Antibody Fv variants against a Corynebacterium glutaredoxin family protein

A surface that mixes small hydrophobic side chains with carboxylates poses an awkward chemical problem, because a binder has to displace water from the first without leaving the second buried and unpaired. The site on this glutaredoxin family protein from Corynebacterium was of that kind, with helical alanines and glutamates beside strands bearing valine, leucine and methionine. The binder was an antibody Fv. All structures and binding outcomes here were predicted by computation, and none was measured.

The target sequence was: MKTVELMVRSTCGSCERVAAQIAPVVEKCGAELMLVDVDLDPDNAAEYGDRVPVVVIDGEELACWEVDNADLEAALLA

The starting Fv was: VH: QVQLVQSGAEVKKPGASVKVSCKAFGYTFTDYSIHWVRQAPGQGLEWVGWINSSSGHTRYAQKFQGRVTMTRDTSISTAYMELSRLRSDDTAVYYCARLIGDTLFLIDSWGQGTMVTVSS VL: DIQMTQSPSSVSASVGDRVTIACQASQYISNFLNWYQQRPGKAPQLLIYAASSLHSGVPSRFSGSGSGTDFTLTINSLQPEDFATYYCQQVVRSPKTFGGGTKLEIK

Structure prediction before any mutation:
Amino acid sequence: MKTVELMVRSTCGSCERVAAQIAPVVEKCGAELMLVDVDLDPDNAAEYGDRVPVVVIDGEELACWEVDNADLEAALLA
Amino acid sequence: QVQLVQSGAEVKKPGASVKVSCKAFGYTFTDYSIHWVRQAPGQGLEWVGWINSSSGHTRYAQKFQGRVTMTRDTSISTAYMELSRLRSDDTAVYYCARLIGDTLFLIDSWGQGTMVTVSS
Amino acid sequence: DIQMTQSPSSVSASVGDRVTIACQASQYISNFLNWYQQRPGKAPQLLIYAASSLHSGVPSRFSGSGSGTDFTLTINSLQPEDFATYYCQQVVRSPKTFGGGTKLEIK
Repeated sequence: MKTVELMVRSTCGSCERVAAQIAPVVEKCGAELMLVDVDLDPDNAAEYGDRVPVVVIDGEELACWEVDNADLEAALLA
Repeated sequence: QVQLVQSGAEVKKPGASVKVSCKAFGYTFTDYSIHWVRQAPGQGLEWVGWINSSSGHTRYAQKFQGRVTMTRDTSISTAYMELSRLRSDDTAVYYCARLIGDTLFLIDSWGQGTMVTVSS
Repeated sequence: DIQMTQSPSSVSASVGDRVTIACQASQYISNFLNWYQQRPGKAPQLLIYAASSLHSGVPSRFSGSGSGTDFTLTINSLQPEDFATYYCQQVVRSPKTFGGGTKLEIK
């Protein structure tokens, strides 16, 4: 089972849109979705804060700002 | 019209097991997941777990891990929840519910509920 | 697990009143928050999904607001059929936890 971390900020409107976009794909693929508020961890804020939303699968970045659901599905089923 | 029909009320002694069924009508069973939610008398709603009707993949709340088993039989469009090592605080109405349609995990089709009474 | 804290646990109100019910998540859940109504002896019914979207057939006197961790259900101009228990639920990840409920009683 894979874990998808979506790096977000509370002030990030596109983060809500991307979260809603990917949630059904993650569920369909049997994976787990975690919304990670980057501002709760200084290392995450430094790495991801200017690039949110960031899609990370099992610690490996897939995409930032936008993601293609077909690419996400392929990565989850690999 | 979507309908979920559950098995009848059960009375059990502590230490026994119960298996509740949930038969789906009016839709393609394998297209939608089934959630199980319980409610003790006079208490709130408690999420028990979830089964993917197509794959059979399950997730359980930690409180029930090791005591609950969710299964389904796609040939008769039926989901099951079995709870073992029953104790008095498992007395509750158990609901099955379908996730409707889309990206937002909407649960708007509920079974009628199955009362399980565990009396010492 | 994500804890959902709902307040108040009960409220007494009269027909025509406005009532506000709060729900707070222990973690960021974006808008993955549903509201349910449960009348005595009945299964719960969906009122609001995605924090603020009314489910089909729900009267417009119901509204939801909030995002992130703090959410509100508002019922304007209460009707007799609105006296029920209300639950929030986070649906971002399993276990998909519920708030403790708010019982709305006739005053």

Numbering runs sequentially along each chain, without an antibody scheme. Binder residues carry VH or VL, and unprefixed residues are the target's. Each mutant was made from, and compared with, the best design so far, called the reference.

At the start, VL Y28, VL F32 and VL V92 converged on L35, and the framework residue VL S67 hydrogen-bonded to E16. VH W50 and VH F105 lay against the helical E27, while VH R59 reached the loop following that helix.

The first replacement was Y to E at VL position 28, in CDR-L1, where the tyrosine rested on V8, S10 and L35. This change in the binder was predicted to weaken binding greatly. The mutant could not be placed reliably on the target. Presumably a carboxylate was a poor substitute for a ring covering hydrophobic strand residues.

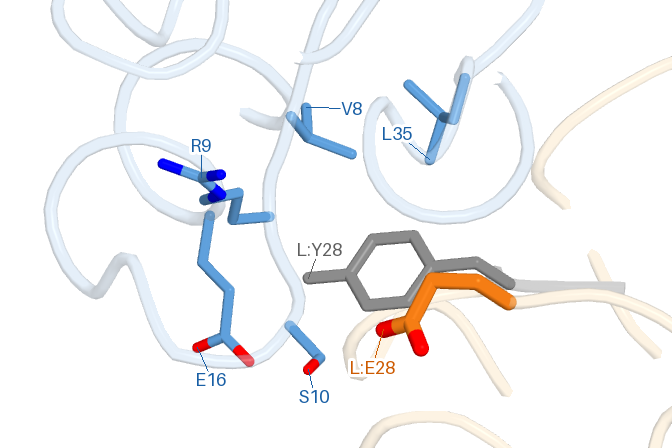
Y to E at VL 28, overlaid on the reference pose, with the old side chain gray, the new one orange and target V8, R9, S10, E16 and L35 blue. Only one of the repeated predictions is pictured each time, with dashes for its possible hydrogen bonds; the discussion ignores those that don't recur across predictions.

In CDR-H2, VH R59 lay against M1 and hydrogen-bonded to the backbone of A31. With R to Y at VH position 59, the prediction was that the Fv might well bind less avidly. No dependable pose emerged, but a rigid phenol probably could not reproduce arginine's flexible reach to the backbone.

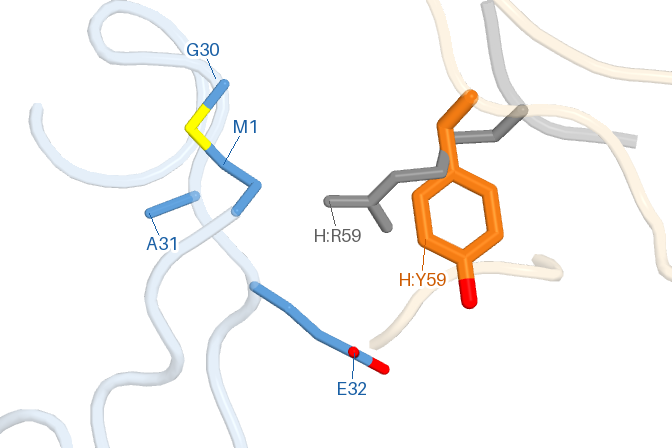
R to Y at VH 59, with target M1, G30, A31 and E32.

VL I29, in CDR-L1, only grazed L35. As for I to E at VL position 29, the mutant ended up with worse predicted binding, and its placement was uncertain. So slight a contact hardly explained the loss, and the isoleucine may instead have supported the shape of its loop.

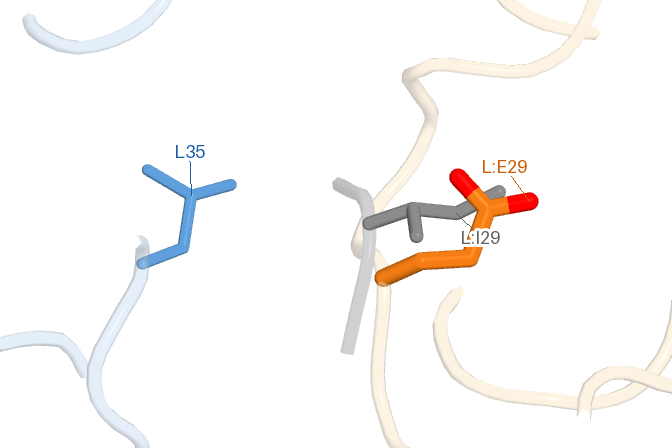
I to E at VL 29, overlaid on the reference pose beside target L35.

G to L at VH position 101 put a side chain on a CDR-H3 residue that had no persistent target contact. It rendered the Fv more potent in predicted binding, and this mutant became the reference. The leucine settled against E27, VH R59 gained a hydrogen bond to the G30 backbone, and VL N31 came against E16. The added bulk probably filled space beside the helix and helped seat both domains.

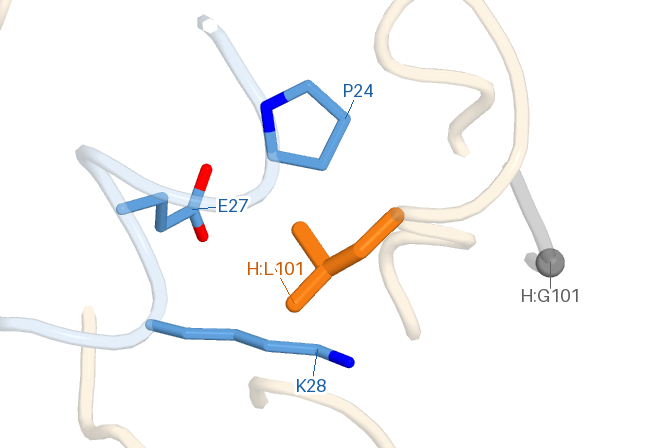
G to L at VH 101, with the earlier binder overlaid on the new pose near target P24, E27 and K28.

In this reference, VL R93 of CDR-L3 formed a salt bridge with E32. Computationally, the mutant carrying R to I at VL position 93 bound less favorably than the reference. The isoleucine found M34, but the salt bridge went, as did the hydrogen bond from VH R59 to G30. The hydrophobic contact apparently did not repay those losses.

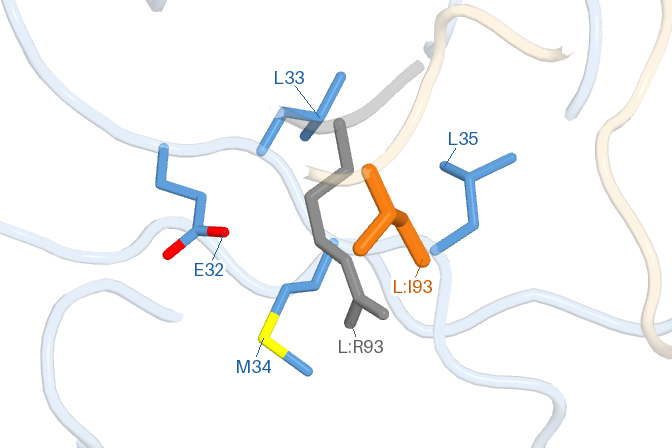
R to I at VL 93, with target E32, L33, M34 and L35.

Y to K at VL position 28 exchanged the ring over V8, S10 and L35 for a positive charge. The replacement sharply weakened predicted binding and left no trustworthy pose. Since both charges fared badly here, the likely cause was loss of aromatic packing, whatever the sign of the charge.

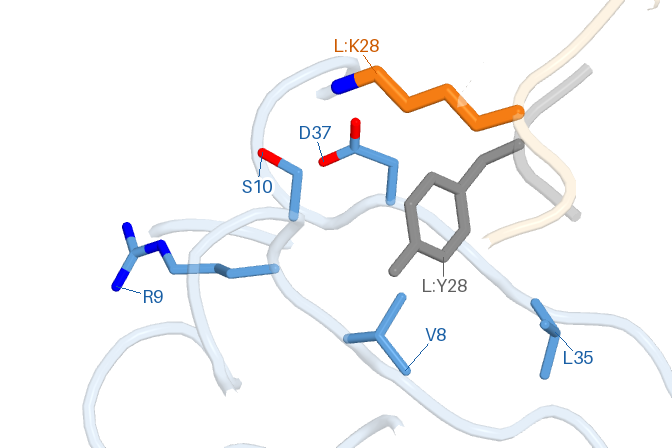
Y to K at VL 28, overlaid on the reference pose near target V8, R9, S10, L35 and D37.

By now VH R59 touched M1, hydrogen-bonded to the backbones of G30 and A31, and paired with E32. With R to I at VH position 59, the Fv was expected to bind less avidly. Isoleucine merely brushed M1 and E32, and VL N31 lost its packing on E16. Together with the tyrosine result, this suggested that the position depended on arginine's charge and hydrogen-bond donors.

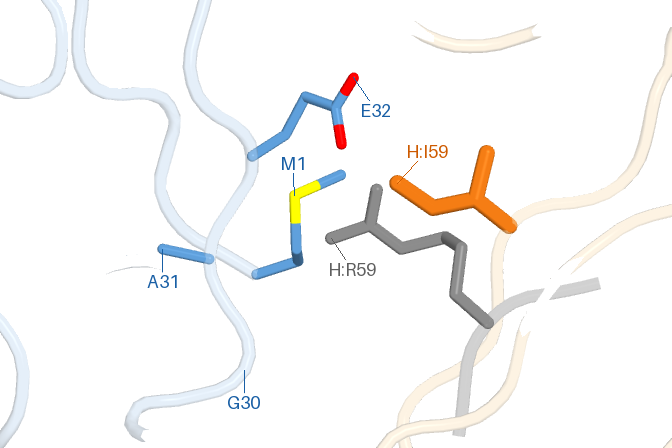
R to I at VH 59, with target M1, G30, A31 and E32.

Nearby in CDR-H2, VH H57 sat against G30. As for H to L at VH position 57, the Fv ended up binding better in the prediction, and the replacement was carried forward. Leucine sat against the same glycine, so the contacts did not explain the gain. A nonpolar side chain may simply have fitted that patch of backbone more comfortably.

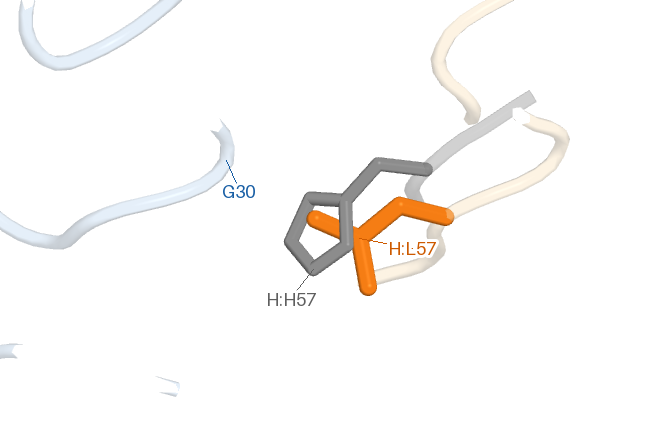
H to L at VH 57, with target G30.

L to A at VH position 104 trimmed a CDR-H3 residue that had no lasting contact with the target. It rendered the Fv neither more nor less potent in modelled binding, and leucine was kept. Alanine made no lasting contact either, so there was apparently little to lose in this pose.

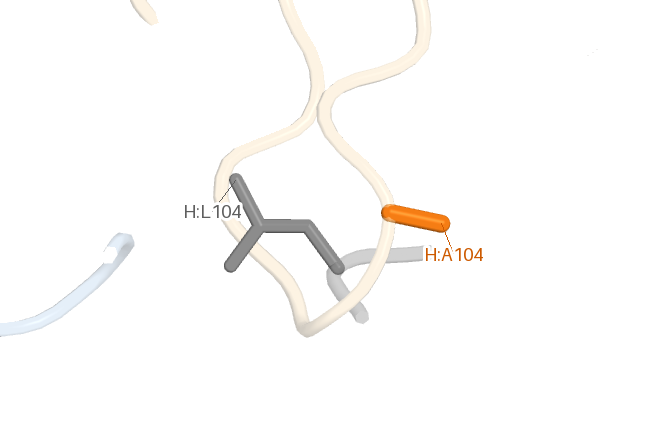
L to A at VH 104, with the earlier binder overlaid on the new pose and no target residue near enough to draw.

VH L99, also in CDR-H3, likewise had no stable partner on the target. L to Q at VH position 99 greatly strengthened predicted binding, and the mutant became the reference. The glutamine hydrogen-bonded to E27, and VH L104 now packed against A23 and E27. The gain probably came from giving the carboxylate a polar partner while the loop closed against the helix.

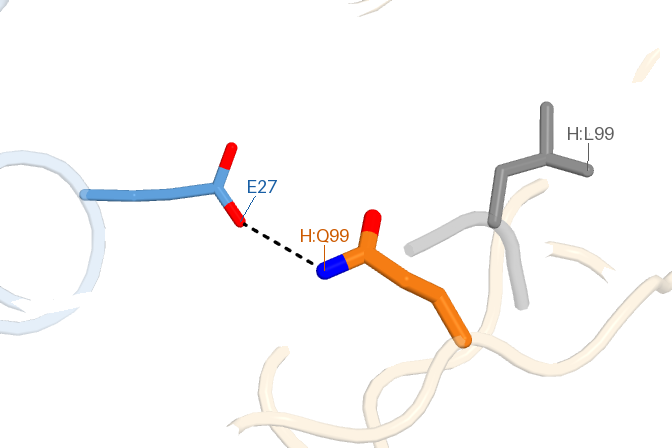
L to Q at VH 99, with target E27.

Q to K at VH position 99 then replaced the amide bonded to E27 with an amine. With lysine there, the prediction was that the Fv might well bind much as before, and glutamine stayed. The hydrogen bond became a salt bridge to the same glutamate. Either partner seemed to satisfy E27, perhaps because the cost of desolvating lysine offset its extra attraction.

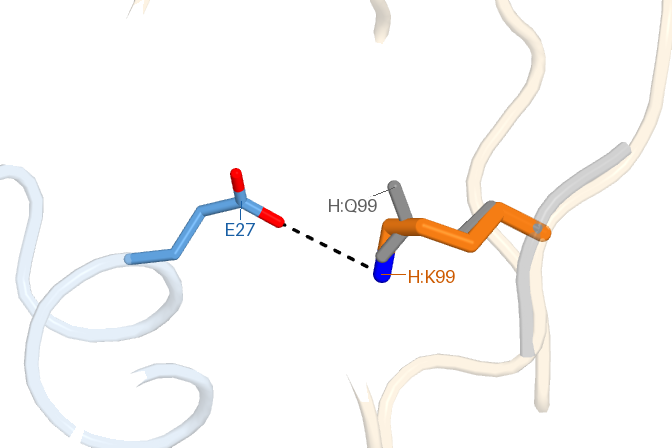
Q to K at VH 99, with target E27.

VL F32, in CDR-L1, spanned helical A19 and A23 and the strand residue L35. As for F to K at VL position 32, the mutant ended up with far worse computed binding. No convincing complex was obtained. A charged side chain presumably had nothing to pair with on this nonpolar patch.

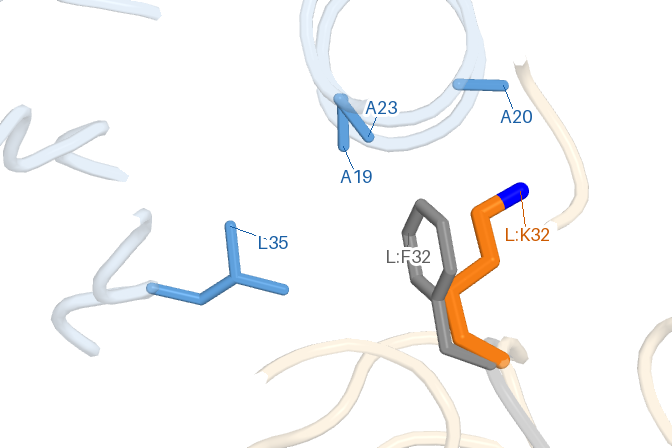
F to K at VL 32, overlaid on the reference pose near target A19, A20, A23 and L35.

F to V at VL position 32 put a smaller hydrophobe in place of the ring on A19, A23 and L35. It rendered the Fv far less potent in predicted binding. Valine scarcely reached A20, and packing was lost between VH R59 and G30 and between VH L104 and E27. A hydrogen bond from VH R59 to the A31 backbone and a salt bridge from VL R93 to E32 did not compensate. Alanines project so little that the binder probably had to supply the bulk.

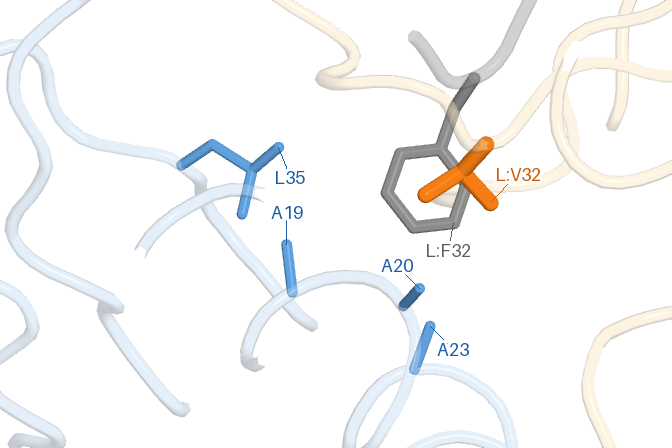
F to V at VL 32, with target A19, A20, A23 and L35.

The neighboring VL N31 rested against E16. Computationally, the Fv carrying N to Y at VL position 31 bound less favorably than the reference. Tyrosine retained E16 and added A20, which VL F32 also picked up. The contacts did not account for the decline, though crowding the carboxylate with a ring may have carried a cost.

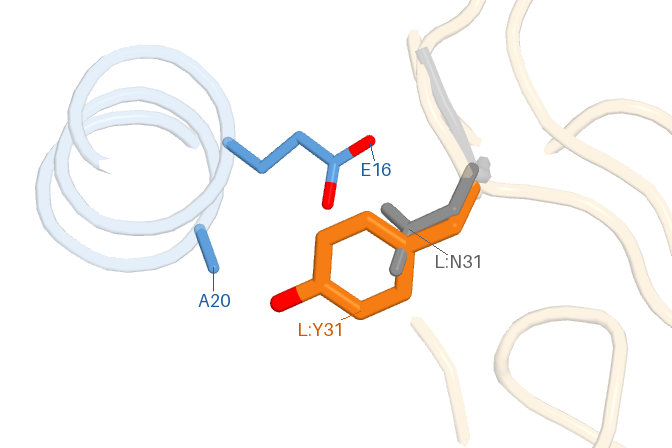
N to Y at VL 31, with target E16 and A20.

T to D at VH position 103 altered a CDR-H3 residue that just skimmed P24. The replacement left predicted binding essentially as it was and was not retained. Aspartate skimmed P24 in the same way, suggesting a peripheral position where the charge could stay solvated.

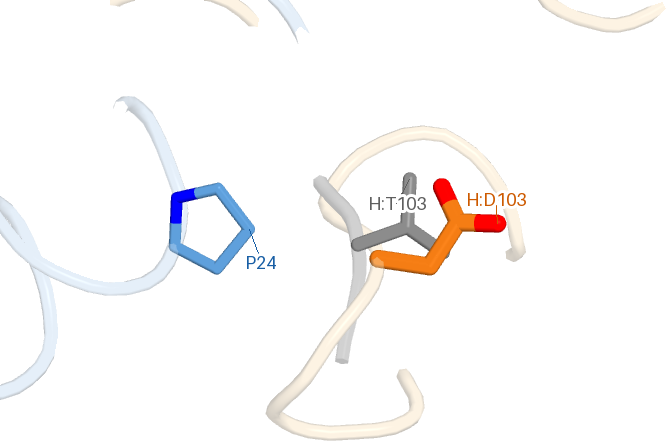
T to D at VH 103, with target P24.

In CDR-L1, VL S30 made only glancing contact with E16 and L35. With S to Y at VL position 30, the Fv was predicted to bind far less avidly. The new ring lay across V8, C15, E16, A19 and L35, and VL F32 gained A20. However, VL Y28 lost V8 and L35, and VH R59 lost its packing on G30. The newcomer seemed to compete for a surface that VL Y28 had covered to better effect.

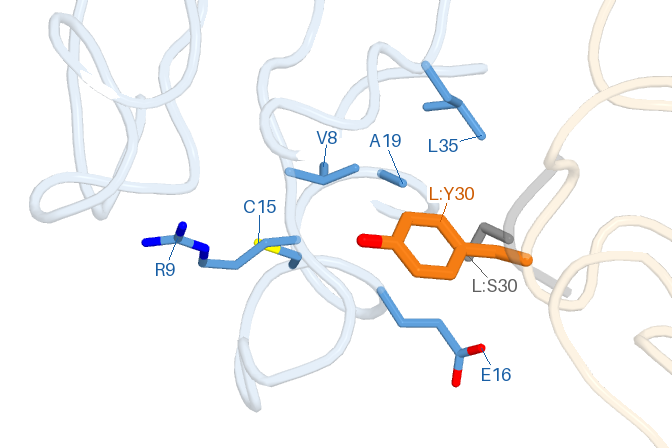
S to Y at VL 30, with target V8, R9, C15, E16, A19 and L35.

In the current reference, VL R93 no longer held its salt bridge and only brushed E32, L33 and M34. As for R to A at VL position 93, the mutant ended up binding about as well in the prediction, and arginine remained. Alanine still grazed E32 and L33. The earlier penalty for isoleucine may therefore have reflected its branched shape, or a reference in which arginine was more engaged.

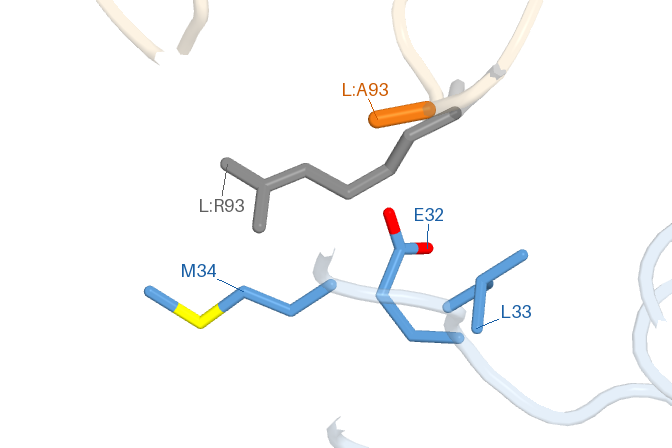
R to A at VL 93, with target E32, L33 and M34.

S to H at VL position 30 placed an imidazole where serine lightly touched E16 and L35. It rendered the Fv much less potent in modelled binding. Histidine packed against E16, VL N31 switched from packing on that glutamate to hydrogen bonding with it, and VL Y28 gained D37. These shifts did not obviously explain so large a loss, but both rings tried here pointed to a position with little room.

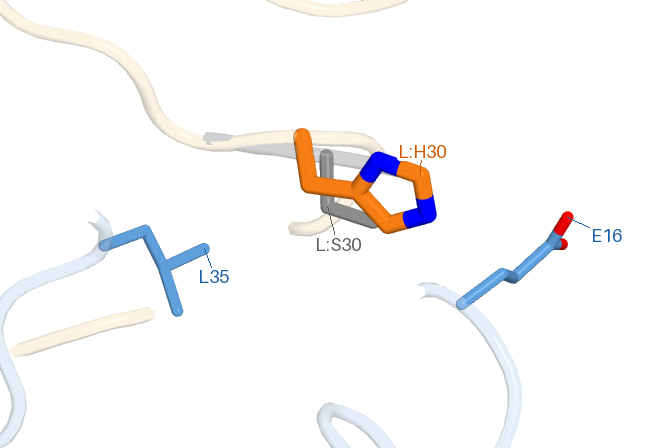
S to H at VL 30, with target E16 and L35.

The best design overall carried H to L at VH position 57, L to Q at VH position 99 and G to L at VH position 101, with VL unchanged. Its predicted binding was far better than that of the start, and its interface was modelled with confidence.

Its sequence was: VH: QVQLVQSGAEVKKPGASVKVSCKAFGYTFTDYSIHWVRQAPGQGLEWVGWINSSSGLTRYAQKFQGRVTMTRDTSISTAYMELSRLRSDDTAVYYCARQILDTLFLIDSWGQGTMVTVSS VL: DIQMTQSPSSVSASVGDRVTIACQASQYISNFLNWYQQRPGKAPQLLIYAASSLHSGVPSRFSGSGSGTDFTLTINSLQPEDFATYYCQQVVRSPKTFGGGTKLEIK

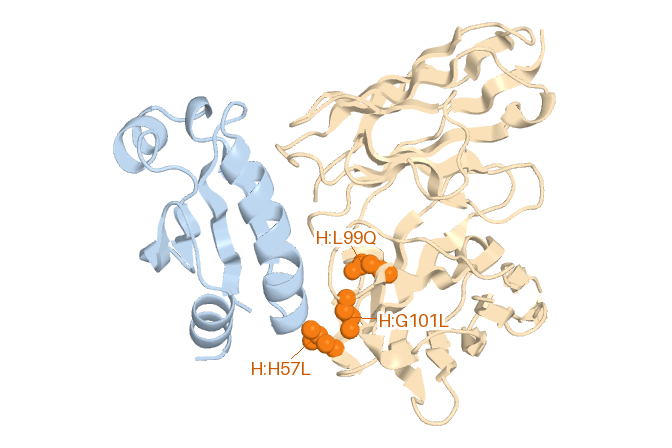
The whole final complex, with the target pale blue, the binder pale orange and the side chains that differ from the start as orange spheres.

Over the nonpolar part of this target, the predictions favored aromatic side chains, with VL Y28 on V8, S10 and L35, and VL F32 on A19, A23 and L35. At E27 they favored a polar donor at VH 99, either glutamine or lysine, and leucine over glycine at VH 101. Around G30 and E32 they favored leucine at VH 57 and arginine at VH 59. The final interface also had VH W50 and a VL K96 salt bridge at E27, and VL V92 on L33 and L35, though none of these was varied. VH L104 lay along the helix, but was tested only before it made those contacts.

The predictions argued against charge at VL 28, glutamate at VL 29, lysine or a small hydrophobe at VL 32, rings at VL 30 or VL 31, and trading away the arginine at VH 59. They tolerated aspartate at VH 103 and alanine at VL 93, although isoleucine there fared worse in an earlier reference. On the whole, they favored a binder that kept its CDR-L1 aromatics uncrowded and gave polar partners to the carboxylates and backbone it covered.